Engineer: The target is a hemerythrin-like domain-containing protein from Planctomycetales: MAIANTTSTVTVNAAFLKEIKDVNQDLWHIVAELREVTRNPYLVRSRRYQFVGMLEDLRDHLALHFALEEAYGYFDEPLKVDPRLSSRAKFLRSQHRELYLVACDLIDHAMQLHDGHNVRALARRLVAEYADFDTRLRRHEQAENELIQQEWDEDIGVGD

The starting minibinder is: PLKFTVPKSELYELLQRIADMVVNEGITEDITITIISDDDGSEDEAKLLVRRTLRMLTLYVKQ

Folding the sequences together gives this model.
């Protein structure tokens, strides 16, 4: 007598998954370039137009990166099944807006470099502000990866 | 479209291969994975497995 099994079917949109990969790669490339420029406030001043353009690219790629995550359902379902995962997912989703607004503020502040007043002090401020954003983005992405891994471990590694 | 049928115990290795196909071989065809489970799965548990599989794939392609 054959034992009946249950089956689940997953359809993977490979083009969408590739877009998630490509946008993620581009985002971290921009982050790495911004880290290089912000190692020295002199570079922020001497490359002021490029620096603003890099921040605009950062904002645009960040928005697309977050939109792809949300469209793929990154934070759905955990909210209803496990209160601990649900709370973490909700917090992480709220950080998408917060990080986007910080990127917008960075652009607004960096545009002041074009005025030519107080550019040395402004450049030092921008280095500090970018470093804070960079740290917050890295922690956010790490926490997202940890949430996904923990959800997987609970589904596969915890006895049903 | 590409189709795979695997027991749940082999799903982890299959996802790594799929991520590699997407990232390194550049496939754009939809992929269908049929997952065979020995245990009694509710409809809700099956839906969660599907969602978790998709999320894990995004983790692999982002590495």
């Amino acid at each position: 007598m054959a034992i009946a099994n249950t089956t689940s079917t997953v359809t993977v949109n490979a083009a969408f998954l590739k877009e998630i990969k490509d946008v993620n790669q581009d985002l971290w490339h921009i982050v790495a370039e911004l880290r290089e420029v912000t190692r020295n406030p002199y570079l922020v001043r001497s490359r002021r137009y490029q620096f603003v353009g890099m921040l605009e690219d950062l904002r645009d790629h960040l928005a697309l990166h977050f939109a792809l995550e949300e469209a793929y359902g990154y934070f759905d379902e955990p909210l209803k099944v496990d209160p601990r995962l649900s709370s973490r997912a909700k917090f992480l989703r709220s950080q998408h807006r917060e990080l986007y607004l910080v990127a917008c503020d960075l652009i607004d502040h960096a545009m002041q470099l074009h005025d030519g007043h107080n550019v040395r002090a402004l450049a030092r401020r921008l280095v500090a502000e970018y470093a804070d954003f960079d740290t917050r983005l890295r922690r956010h992405e790490q926490a997202e990866n940890e949430l996904i891994q923990q959800e997987w471990d609970e589904d596969i590694g915890v006895g049903d | 479209p590409l189709k795979f049928t695997v027991p749940k115990s082999e799903l982890y290795e299959l996802l790594q291969r799929i991520a590699d196909m997407v990232v390194n071989e550049g496939i754009t065809e939809d992929i269908t994975i049929t997952i065979i489970s020995d245990d009694d799965g509710s409809e809700d548990e099956a839906k969660l497995l599907v969602r978790r599989t998709l999320r894990m794939l995004t983790l692999y392609v982002k590495q």

How does it sit?

Analyst: All structures and binding outcomes here are computed, not measured. The binder's second strand pairs with the target's N-terminal strand, from Thr6 to Val12. Its second helix lays nonpolar side chains against the target and forms salt bridges through Arg51, Arg52, Arg55 and Lys62. Its first helix covers target Trp152 and reaches target Leu17 and Lys21.

Engineer: What does S37L do on the binder's second strand?

Analyst: It ranks about level with the start, which stays the incumbent. Binder Ser37 makes a backbone hydrogen bond with target Thr6. Leucine keeps that bond and adds packing against Thr6, to no evident benefit.

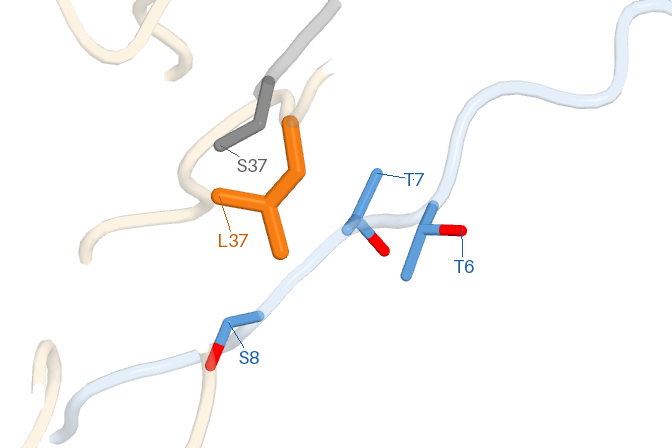
S37L beside target Thr6, Thr7 and Ser8, with the old side chain gray, the new one orange and target residues blue. Here and below, any dashes link polar atoms that lie close in one sampled model; the text follows the consensus of the predictions, so the two can differ.

Engineer: And I33H, in the middle of that strand?

Analyst: It is a far poorer predicted binder and is dropped. Binder Ile33 pairs with the backbone of target Val10, whereas the histidine variant cannot be placed reliably. A polar ring may suit this nonpolar neighborhood badly, but there are no dependable contacts to check that against.

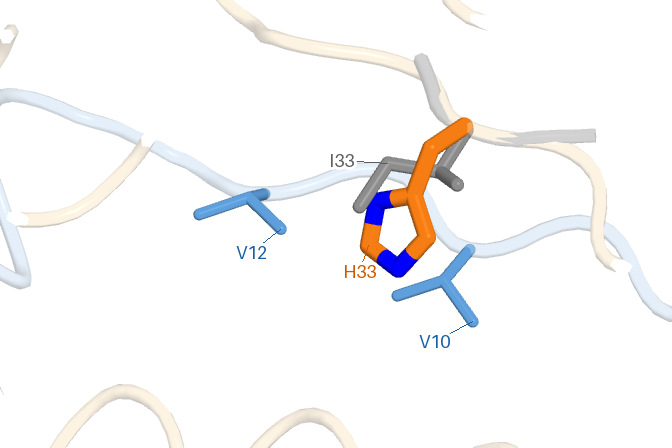
I33H with target Val10 and Val12.

Engineer: What about G41L, in the loop after the strand?

Analyst: It is predicted to improve binding and becomes the incumbent. Binder Gly41 only grazes target Thr6, while leucine rests against it and adds a backbone hydrogen bond, which may secure this end of the paired strands. Contacts also change farther away: binder Lys8 gains a hydrogen bond to target Asp155, and binder Lys62 loses one to target Tyr74.

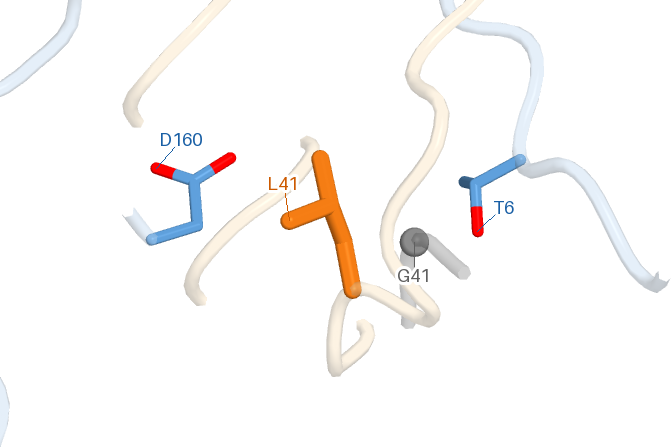
G41L with target Thr6 and Asp160.

Engineer: With G41L carried forward, how does I33W fare?

Analyst: It ranks far worse than the incumbent. Tryptophan preserves the backbone bond to target Val10 and adds packing against Val10 and Val12, but binder Thr53 loses its own contact with Val10. The large ring probably crowds the place where the binder's strand and second helix meet the target.

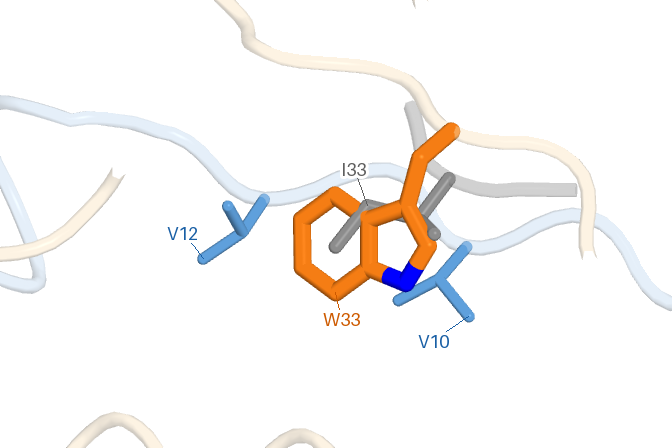
I33W with target Val10 and Val12.

Engineer: What happens with I27V, in the loop after the binder's first helix?

Analyst: Predicted binding is essentially unchanged, so the incumbent stays. Binder Ile27 leans on target Ala14, which the shorter valine hardly reaches. Binder Val22 picks up a contact with Ala14, possibly compensating.

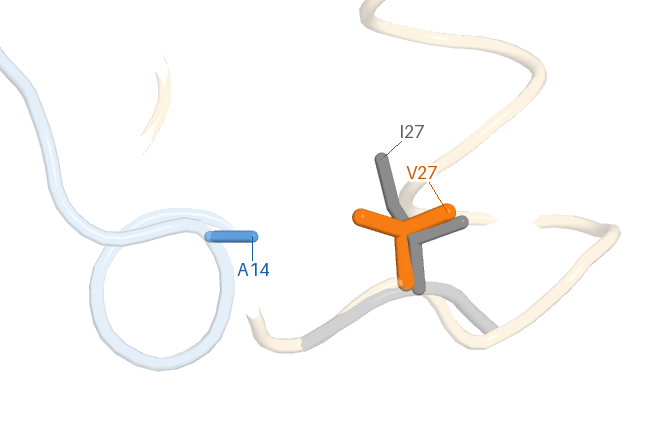
I27V with target Ala14.

Engineer: And L57W, on the second helix?

Analyst: This variant is predicted to bind more weakly. Binder Leu57 sits against target Leu17, but tryptophan finds no stable partner. Binder Lys8 and Leu11 also lose their contacts with target Ile156 and Trp152, suggesting that the extra bulk disturbs how the helices sit.

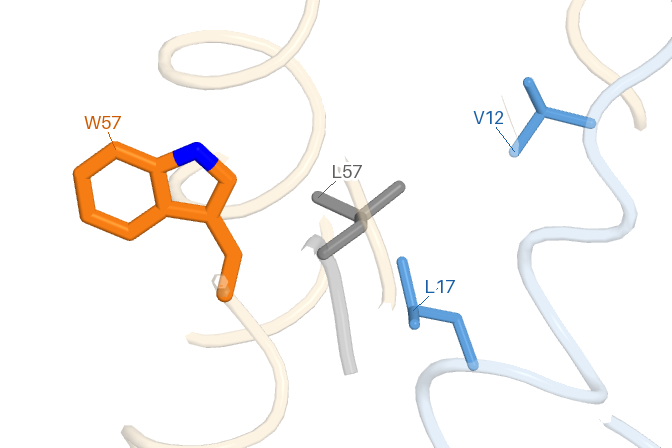
L57W with target Val12 and Leu17.

Engineer: What does R55G do on the same helix?

Analyst: It is predicted to impair binding severely. Binder Arg55 forms salt bridges with target Glu77 and Glu151, hydrogen-bonds to the backbone of Tyr74, and lies against Tyr74 and Ile148. Glycine keeps only glancing contacts, and the binder shifts position. Losing those interactions is a likely cause, and glycine also tends to destabilize helices.

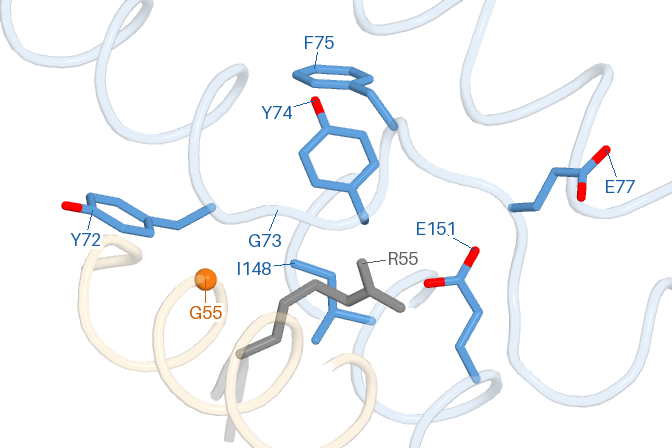
R55G amid target residues including Tyr74, Glu77, Ile148 and Glu151.

Engineer: Back on the strand, how does I35F compare?

Analyst: It ranks far worse. Like binder Ile35, phenylalanine pairs with the backbone of target Ser8, and it adds packing there. However, binder Ile27 and Glu29 both lose their hold on target Ala14. Accommodating the ring may unsettle the loop leading into the strand.

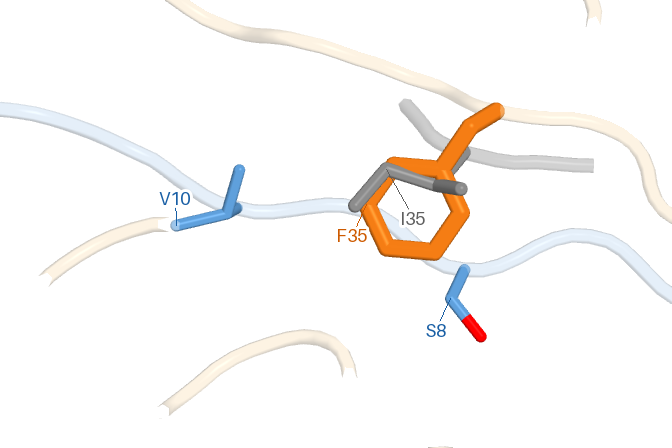
I35F with target Ser8 and Val10.

Engineer: And I33M?

Analyst: It ranks about the same as the incumbent, so binder Ile33 stays. Methionine retains the backbone bond to target Val10 and also nestles against that residue. Taken with histidine and tryptophan, this suggests that the position accepts a nonpolar chain much more readily than a rigid ring.

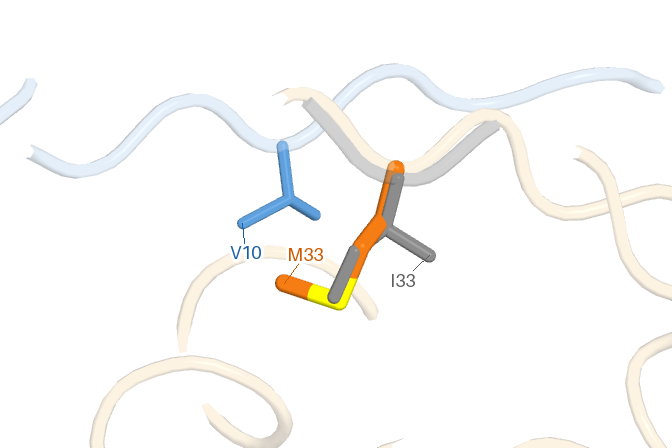
I33M with target Val10.

Engineer: What about E29Y, just before the strand?

Analyst: The variant is a much poorer predicted binder. Binder Glu29 shares a backbone hydrogen bond with target Ala14, while tyrosine loses it and scarcely meets Ala14. Binder Lys8 also loses its contacts with target Asp155 and Ile156. The new side chain may reshape the loop, which would explain how it breaks a backbone bond.

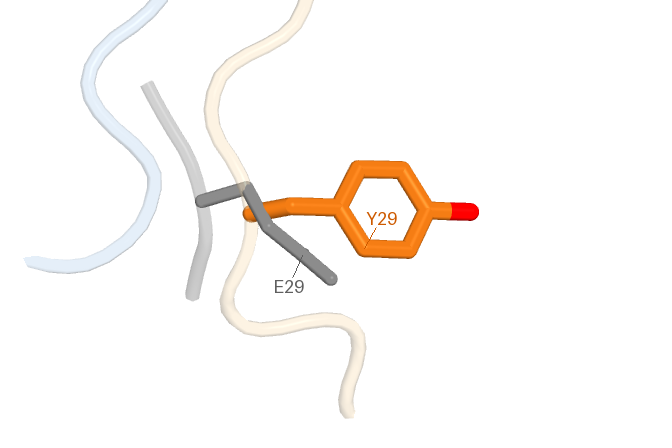
E29Y, with no target residue near enough to draw.

Engineer: How does K62L fare, at the end of the second helix?

Analyst: It is predicted to impair binding. Binder Lys62 lies along target Ile20 and Asn24 and forms a salt bridge with Glu69. Leucine touches target Ile20, His65, Leu68 and Glu69, but cannot pair with a charge. The new packing apparently fails to repay the lost salt bridge.

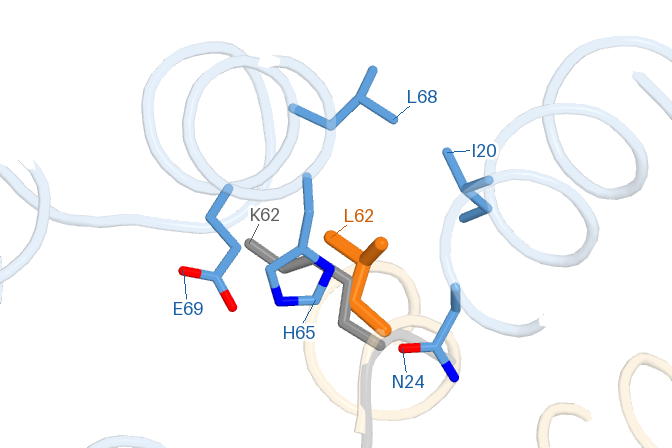
K62L with target Ile20, Asn24, His65, Leu68 and Glu69, the old binder overlaid on the new pose.

Engineer: And L11F, on the first helix?

Analyst: It ranks worse. Both side chains contact target Trp152, so that contact alone does not explain it. Nearby, binder Lys8 lets go of target Asp155 and Ile156, hinting that the larger ring nudges the helix.

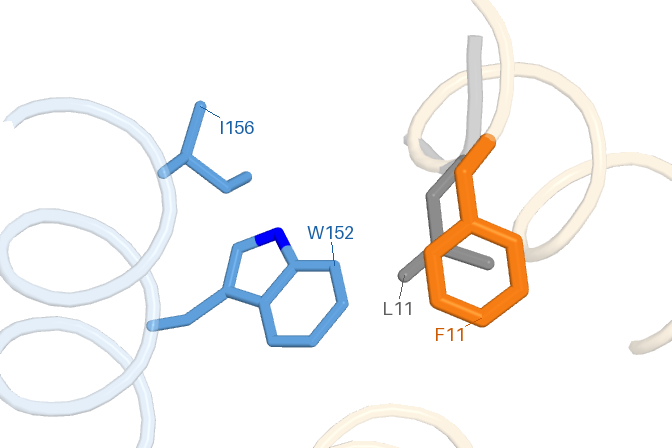
L11F with target Trp152 and Ile156.

Engineer: What does the neighboring mutation Y12K do?

Analyst: This variant is predicted to bind more tightly and becomes the incumbent, carrying G41L too. Binder Tyr12 rests on target Trp152, and so does lysine, so the contacts do not explain the gain. A positive charge might suit the target's acidic C-terminal stretch, though no new salt bridge appears.

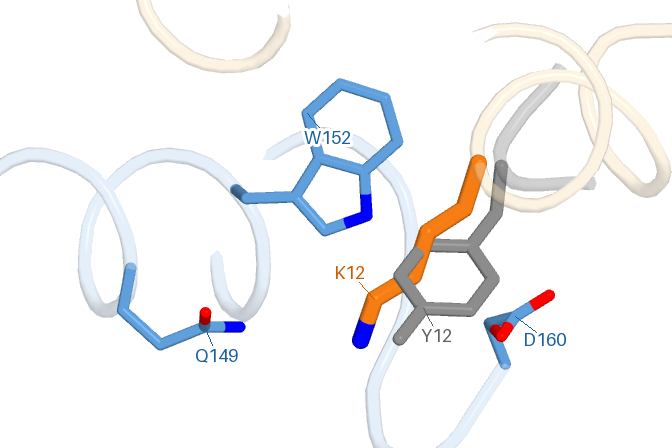
Y12K with target Gln149, Trp152 and Asp160.

Engineer: On that background, what about T32V in the strand?

Analyst: It ranks far worse. Binder Thr32 only brushes target Thr9, Val10 and Thr11, and valine makes no lasting contact. Yet the pose changes: the binder's N-terminus pairs with target Glu154 and Asp155, while its first helix loses contacts with target Leu17, Trp152 and Ile156. The local contacts leave it unclear why replacing a hydroxyl with a methyl matters so much.

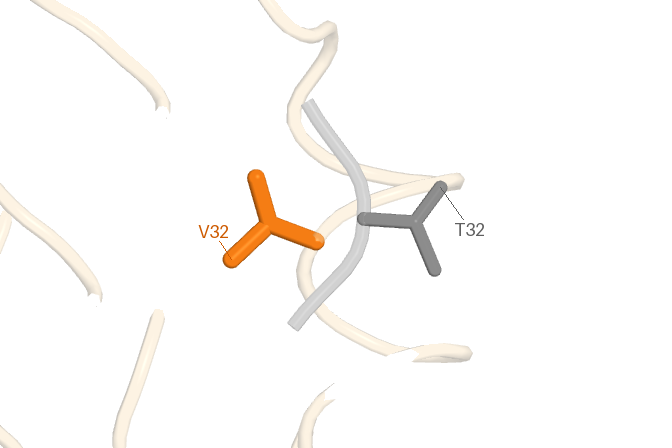
T32V, with the old binder overlaid on the new pose and no target residue near enough to draw.

Engineer: How does R55K compare?

Analyst: Predicted binding holds about steady, and the incumbent keeps Arg55. Lysine preserves the hydrogen bond to target Tyr74, the packing against Tyr74 and Ile148, and the salt bridge with Glu151, though not the one with Glu77. Set beside glycine, this suggests that a long, positive side chain is what counts.

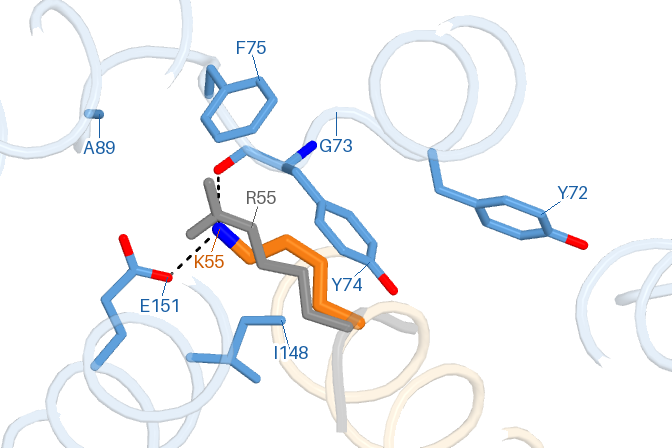
R55K amid target residues including Tyr74, Ile148 and Glu151.

Engineer: And S37N?

Analyst: It ranks about the same and is not carried forward. In the incumbent, Ser37 pairs with the backbone of target Asn5 and Thr6. Asparagine keeps the Thr6 bond, packs there and hydrogen-bonds to target Ser8, while binder Leu41 loses its packing against Thr6. As with leucine at position 37, the backbone pairing seems to matter more than the side chain.

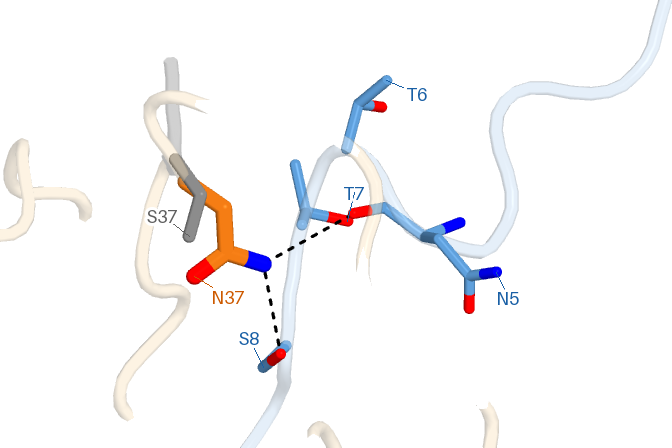
S37N with target Asn5, Thr6, Thr7 and Ser8.

Engineer: Which design is best overall?

Analyst: The one combining G41L and Y12K, which ranks far better than the start and has a confidently predicted interface: PLKFTVPKSELKELLQRIADMVVNEGITEDITITIISDDDLSEDEAKLLVRRTLRMLTLYVKQ

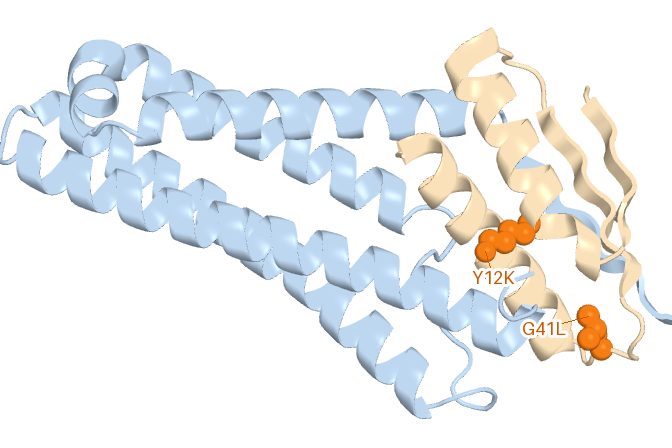
The whole final complex, with the target pale blue, the binder pale orange and the side chains from G41L and Y12K as orange spheres.

Engineer: So what does this target want from a binder?

Analyst: The predictions favor a strand paired with the target's N-terminal segment through binder positions 31, 33, 35 and 37. Binder Glu29 holds target Ala14 at one end, and binder Leu41 holds target Thr6 at the other. Isoleucine or methionine suits position 33, isoleucine suits 35 and threonine suits 32. Position 37 accepts serine, leucine or asparagine, and 27 accepts isoleucine or valine.

On the binder's helices, they favor Leu11 and Lys12 over target Trp152, and Leu57 against target Leu17. Long, positive side chains suit the acidic patches: arginine or lysine at 55 for target Glu151, and lysine at 62 for target Glu69.

They disfavor removing those two charges, putting valine at 32, and introducing the rings tried at 11, 29, 33, 35 and 57. Extra local packing is a poor guide when it costs contacts elsewhere in the interface.